Substitutions in a nanobody designed against a PadR regulator

A tyrosine on one of the target's helices sits at the heart of this site, where two nanobody loops and the framework meet. The target is a transcription regulator PadR N-terminal domain-containing protein, and the binder is a 115-residue nanobody. All structures and outcomes here are computed, not measured, with each effect judged by comparing predicted interfaces.

Target sequence: MVQRQLSSDLLRGHVDTMILKLLQSGDKYGYEISKLIYTNSNEQYEIKEATMYSSLKRLEKDGCIISYWGDATQGGRRKYYKITPIGEDTYTQNKNDWEQAKRILERLL

Starting nanobody: QLQLVESGGGLVQAGGSMRLSCAASRNDGIGTMGWHRQAPGKQRELVAKIFFVNTDYADSVKGRFTISRDNTKNTVYLQMNSLKVEDTAVYYCAARLDGEEEWYWGQGTQVTVSS

Numbering runs sequentially along each chain, without an antibody scheme. The tyrosine is target Y31, touched by the binder's F51 and F52 in CDR2, D98 in CDR3 and N71 in the framework. Each trial alters the current lead, the best design so far, which at first is the starting nanobody.

Q: What follows from R to H at position 26 with G to Q at position 99? In CDR1, R26 rests on target G75 and G76, while G99 in CDR3 grazes target Y53, W69 and K79.

A: Computed binding goes down. The model cannot place this variant reliably. Glutamine may be too large for the glycine's place, but either substitution could be responsible.

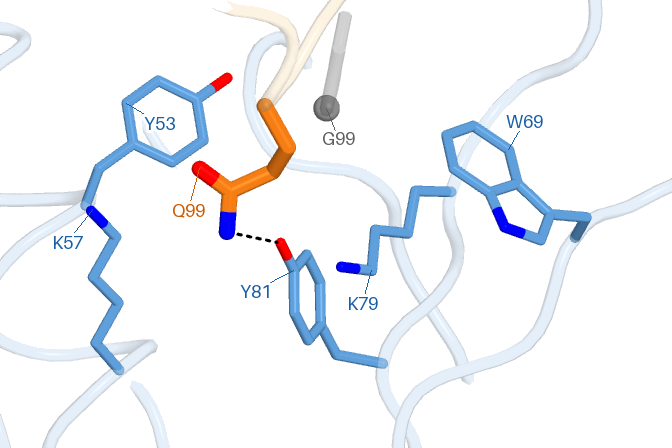
G to Q at position 99 near target Y53, W69 and K79, with the old side chain gray, the new one orange and target residues blue. Throughout, dashed lines are the polar contacts of just the one model drawn; a bond that most other predictions lack is treated as absent in the text.

Q: How about N to D at position 54 with L to D at position 97? N54 in CDR2 hydrogen-bonds to target E46 and lies against K48. L97 in CDR3 has no lasting target contact.

A: The pair outperforms the start by a wide margin in silico and becomes the current lead. D54 forms a salt bridge with target K48 and a hydrogen bond to the backbone of E49, despite that residue's like charge. Binder D56 also gains a bridge to K48, while D97 stays out of contact. Charge pairing around the lysine is the likely reason, though neither substitution is tested alone.

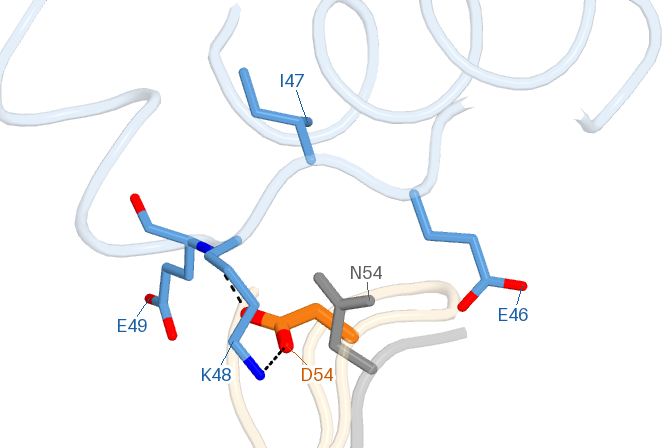
N to D at position 54 beside target E46, K48 and E49.

Q: What do G to I at position 29 and D to E at position 54 do? G29 in CDR1 brushes target G76, R77 and R78, and D54 pairs with target K48.

A: The variant is less likely to bind, by the model. I29 touches target Y31, and its backbone hydrogen-bonds to R78. E54 stays against target K48, but both salt bridges to that lysine disappear. Glutamate may be too long, or isoleucine may shift the fit.

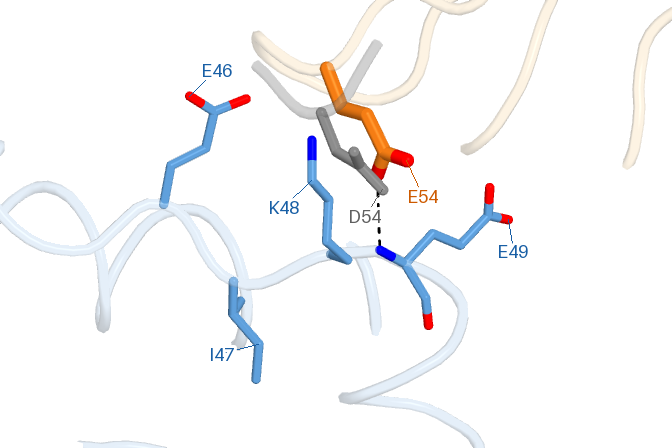
D to E at position 54 with target E46, K48 and E49.

Q: And F to L at position 52 with D to Y at position 54? F52 lies across target Y31, S34, K35 and Y38, while D54 engages target K48 and E49.

A: Computed binding drops sharply. No dependable arrangement of the complex emerges. Losing a broad aromatic contact and a charge pair together could explain this.

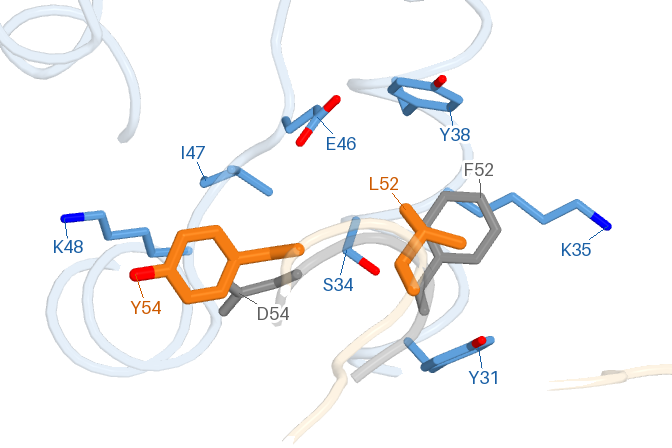
F to L at position 52 and D to Y at position 54, near target Y31, Y38 and K48.

Q: What if the only substitution is D to K at position 54, replacing the partner of target K48?

A: This variant underperforms badly in silico. It has no trustworthy pose, but a positive side chain would presumably repel the target lysine that aspartate attracts.

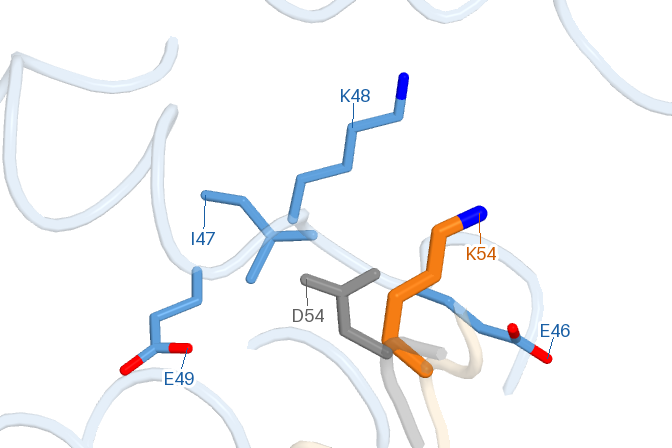
D to K at position 54 next to target E46, K48 and E49.

Q: How does D to Y at position 54 fare alongside T to K at position 55? Both old residues contact target K48, D54 through a salt bridge and T55 through a backbone hydrogen bond.

A: By the model, binding is much less likely. Y54 still leans on target K48, but K55 makes no stable contact, and binder D56 loses its salt bridge too. Removing an acid and adding a base probably leaves this stretch poorly matched to the lysine.

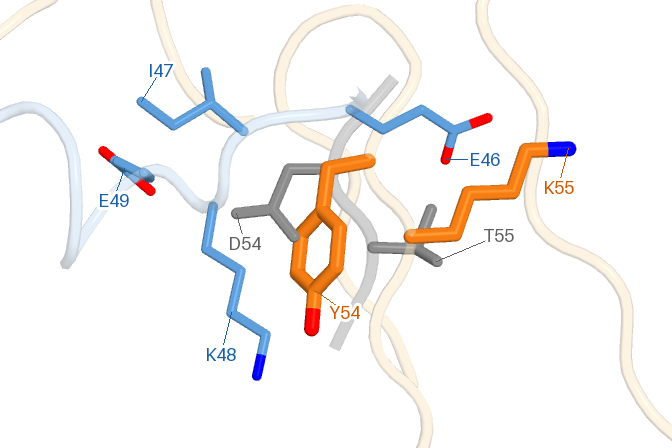
D to Y at position 54 and T to K at position 55, with target E46, K48 and E49.

Q: What comes of V to R at position 53? This CDR2 valine sits against target Y38 and E46.

A: Computed binding goes up, and R53 joins the current lead. Arginine keeps both contacts, adding a hydrogen bond to target Y38 and a salt bridge with E46. Its long stem seems to preserve the packing while its charged tip reaches partners that valine cannot use.

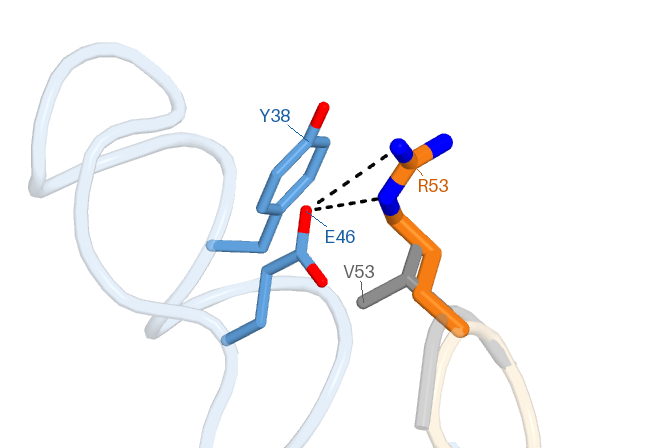
V to R at position 53 beside target Y38 and E46.

Q: What about T to S at position 32 with F to W at position 51? T32 in CDR1 hydrogen-bonds to target E49, and F51 nestles among target Y31, E49, M52 and Y53.

A: In silico, the pair falls far short of the current lead. S32 keeps the hydrogen bond, and W51 additionally reaches target S34 and K48. However, binder D56 loses its bridge to target K48, and binder D98 lets go of target G30. The larger ring may displace its neighbors, though the serine could contribute.

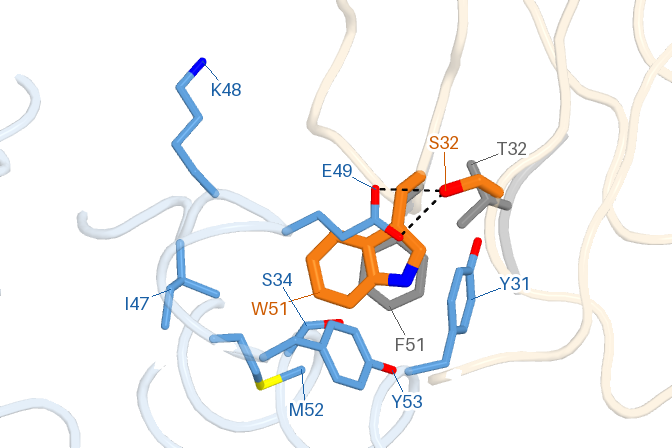
F to W at position 51 and T to S at position 32, among target Y31, E49, M52 and Y53.

Q: How does the design respond to R to K at position 26 and D to T at position 56? R26 now touches target Q74 and G76, and D56 pairs with target K48.

A: Its computed binding declines. K26 stays on the same target loop, at Q74 and G75, whereas T56 has no persistent contact. The missing salt bridge is a plausible cause, but it is not isolated.

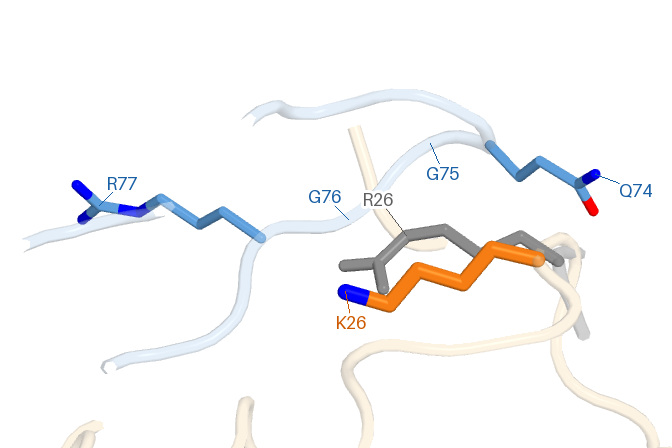
R to K at position 26 by target Q74, G75 and G76.

Q: What happens with D to Q at position 28 and E to Q at position 100? D28 in CDR1 touches target A72, hydrogen-bonds to T73 and pairs with R78. E100 in CDR3 rests on target W69 and pairs with R77.

A: Computed binding is essentially unchanged, so the current lead stays. Q28 only skims target G76 and R78, and Q100 remains on target W69. Both salt bridges appear dispensable, perhaps because water competes for these charges.

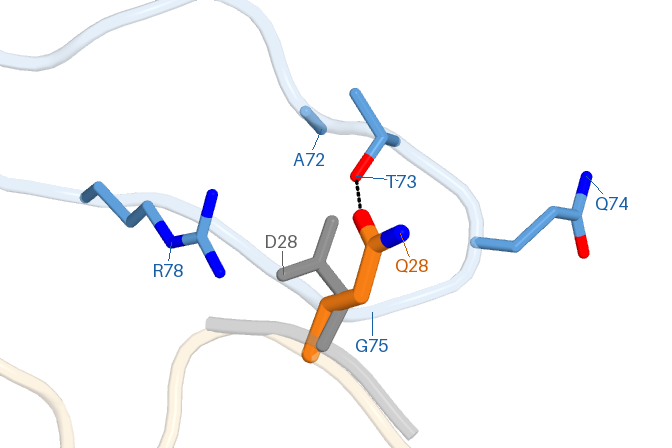
D to Q at position 28 near target A72, T73 and R78.

Q: And F to L at position 51 with R to Y at position 53? F51 contacts target Y31, E49, M52 and Y53, while binder R53 bonds to target Y38 and E46.

A: The model rates this variant far less likely to bind. Its placement is uncertain. Leucine may fill the ring's space poorly, and tyrosine cannot replace arginine's charge.

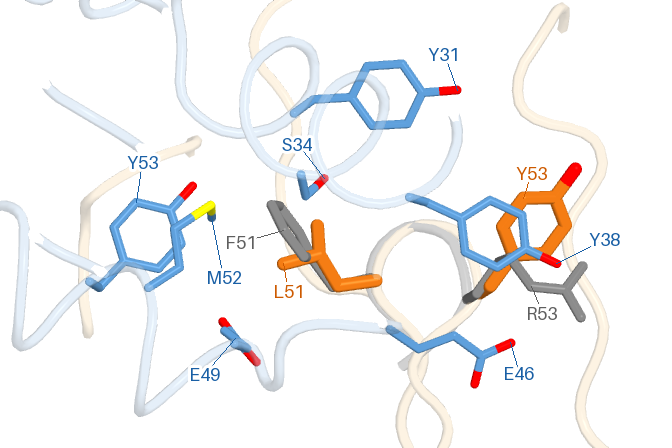
F to L at position 51 and R to Y at position 53, with target Y31, Y38, E46 and M52.

Q: What is the effect of D to P at position 28 with F to S at position 51? D28 meets target A72, T73 and R78, and F51 occupies the patch around target Y31 and M52.

A: Computed binding falls steeply. The model settles on no convincing complex. Serine would leave the patch largely empty and proline could distort CDR1, but their effects cannot be separated.

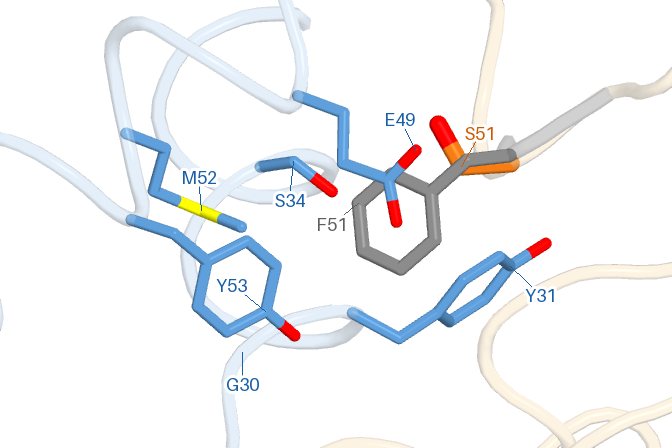
F to S at position 51 among target Y31, E49, M52 and Y53.

Q: What of D to Y at position 28 with F to Y at position 51? Again, D28 holds target T73 and R78, and F51 lies against target Y31, E49, M52 and Y53.

A: The variant outperforms in silico, and both substitutions enter the current lead. Y28 spreads over target T73, G76, R77 and R78. Y51 retains the ring's packing and adds hydrogen bonds to target Y53 and the backbone of Y31. Either tyrosine, or both, may outweigh the few polar contacts that CDR3 loses.

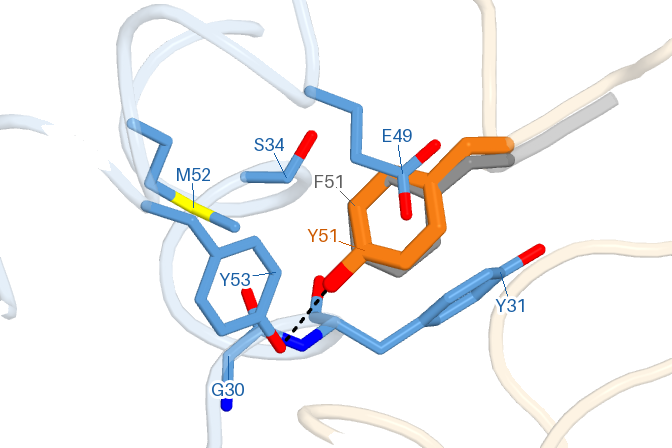
F to Y at position 51 among target Y31, E49, M52 and Y53.

Q: How do F to D at position 52 and E to D at position 100 fare? F52 covers target Y31, S34, K35 and Y38, and E100 touches target W69.

A: They leave the design much less likely to bind, by the model. No reliable pose results. A small charged group seems a poor replacement for a ring between tyrosines, although shortening E100 may also matter.

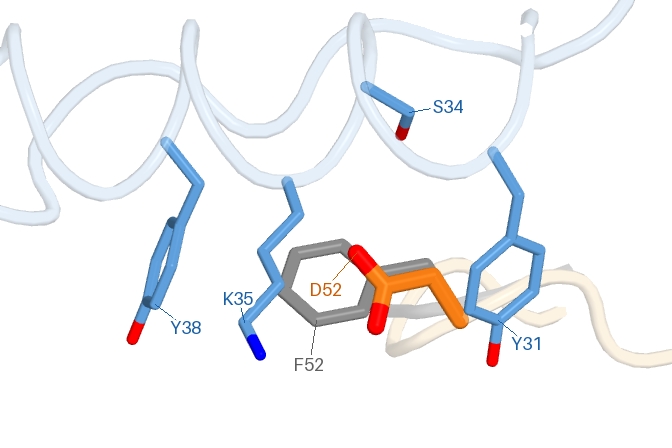
F to D at position 52 near target Y31, K35 and Y38, with the variant laid onto the earlier design's pose.

Q: What does G to D at position 29 do alone? The glycine makes only glancing contact with target R77 and R78.

A: Computed binding goes down a long way. D29 gains a salt bridge with target R78, while binder R26 and Y28 lose some packing on that loop. These contacts hardly explain so large a fall. CDR1 may need glycine's small size or flexibility, which would also fit the isoleucine trial.

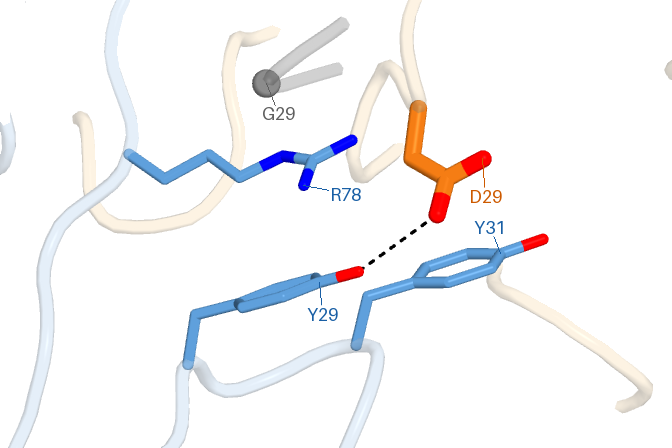
G to D at position 29 near target Y29, Y31 and R78, with the old binder laid onto the new pose.

Q: And D to Y at position 98? D98 sits against target G30 and Y31, hydrogen-bonding to the Y31 backbone and to target Y53.

A: The substitution underperforms heavily in silico. The model cannot position the variant with confidence. A bulky ring probably cannot reproduce the hydrogen bonds of a compact carboxylate so close to the target backbone.

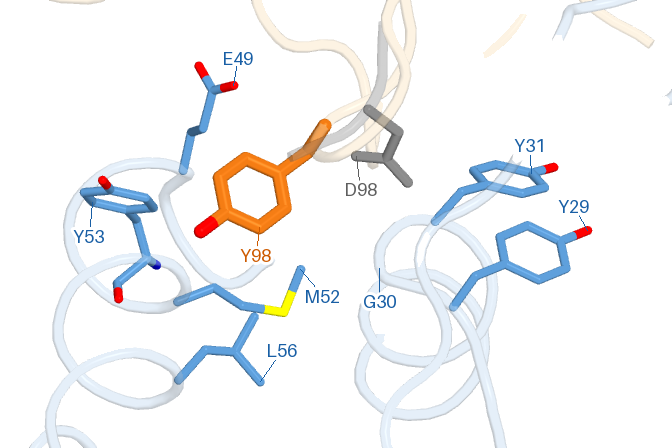
D to Y at position 98 beside target G30, Y31 and Y53.

The best design overall carries D to Y at position 28, F to Y at position 51, V to R at position 53, N to D at position 54 and L to D at position 97. It far outperforms the start in silico, and its interface is predicted with confidence.

Final nanobody: QLQLVESGGGLVQAGGSMRLSCAASRNYGIGTMGWHRQAPGKQRELVAKIYFRDTDYADSVKGRFTISRDNTKNTVYLQMNSLKVEDTAVYYCAARDDGEEEWYWGQGTQVTVSS

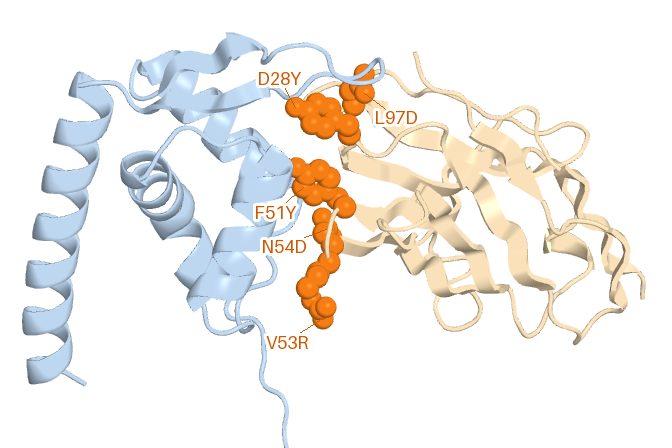
The whole final complex, with the target pale blue, the binder pale orange and side chains that differ from the start as orange spheres.

Against this target, the predictions favor a CDR2 that combines aromatic packing with matched charges. Binder Y51 and F52 cover the helical surface around target Y31, with Y51 adding hydrogen bonds. Binder R53 meets target Y38 and E46, and aspartates at binder positions 54 and 56 pair with target K48. Elsewhere, they favor a compact aspartate at binder position 98 and glycine at 29, while position 28 accommodates aspartate, glutamine or tyrosine.

They argue most directly against lysine at binder position 54, aspartate at 29 and tyrosine at 98. Paired substitutions also suggest avoiding tryptophan or nonaromatic residues at 51, loss of the ring at 52, and replacement of the aspartates at 54 and 56.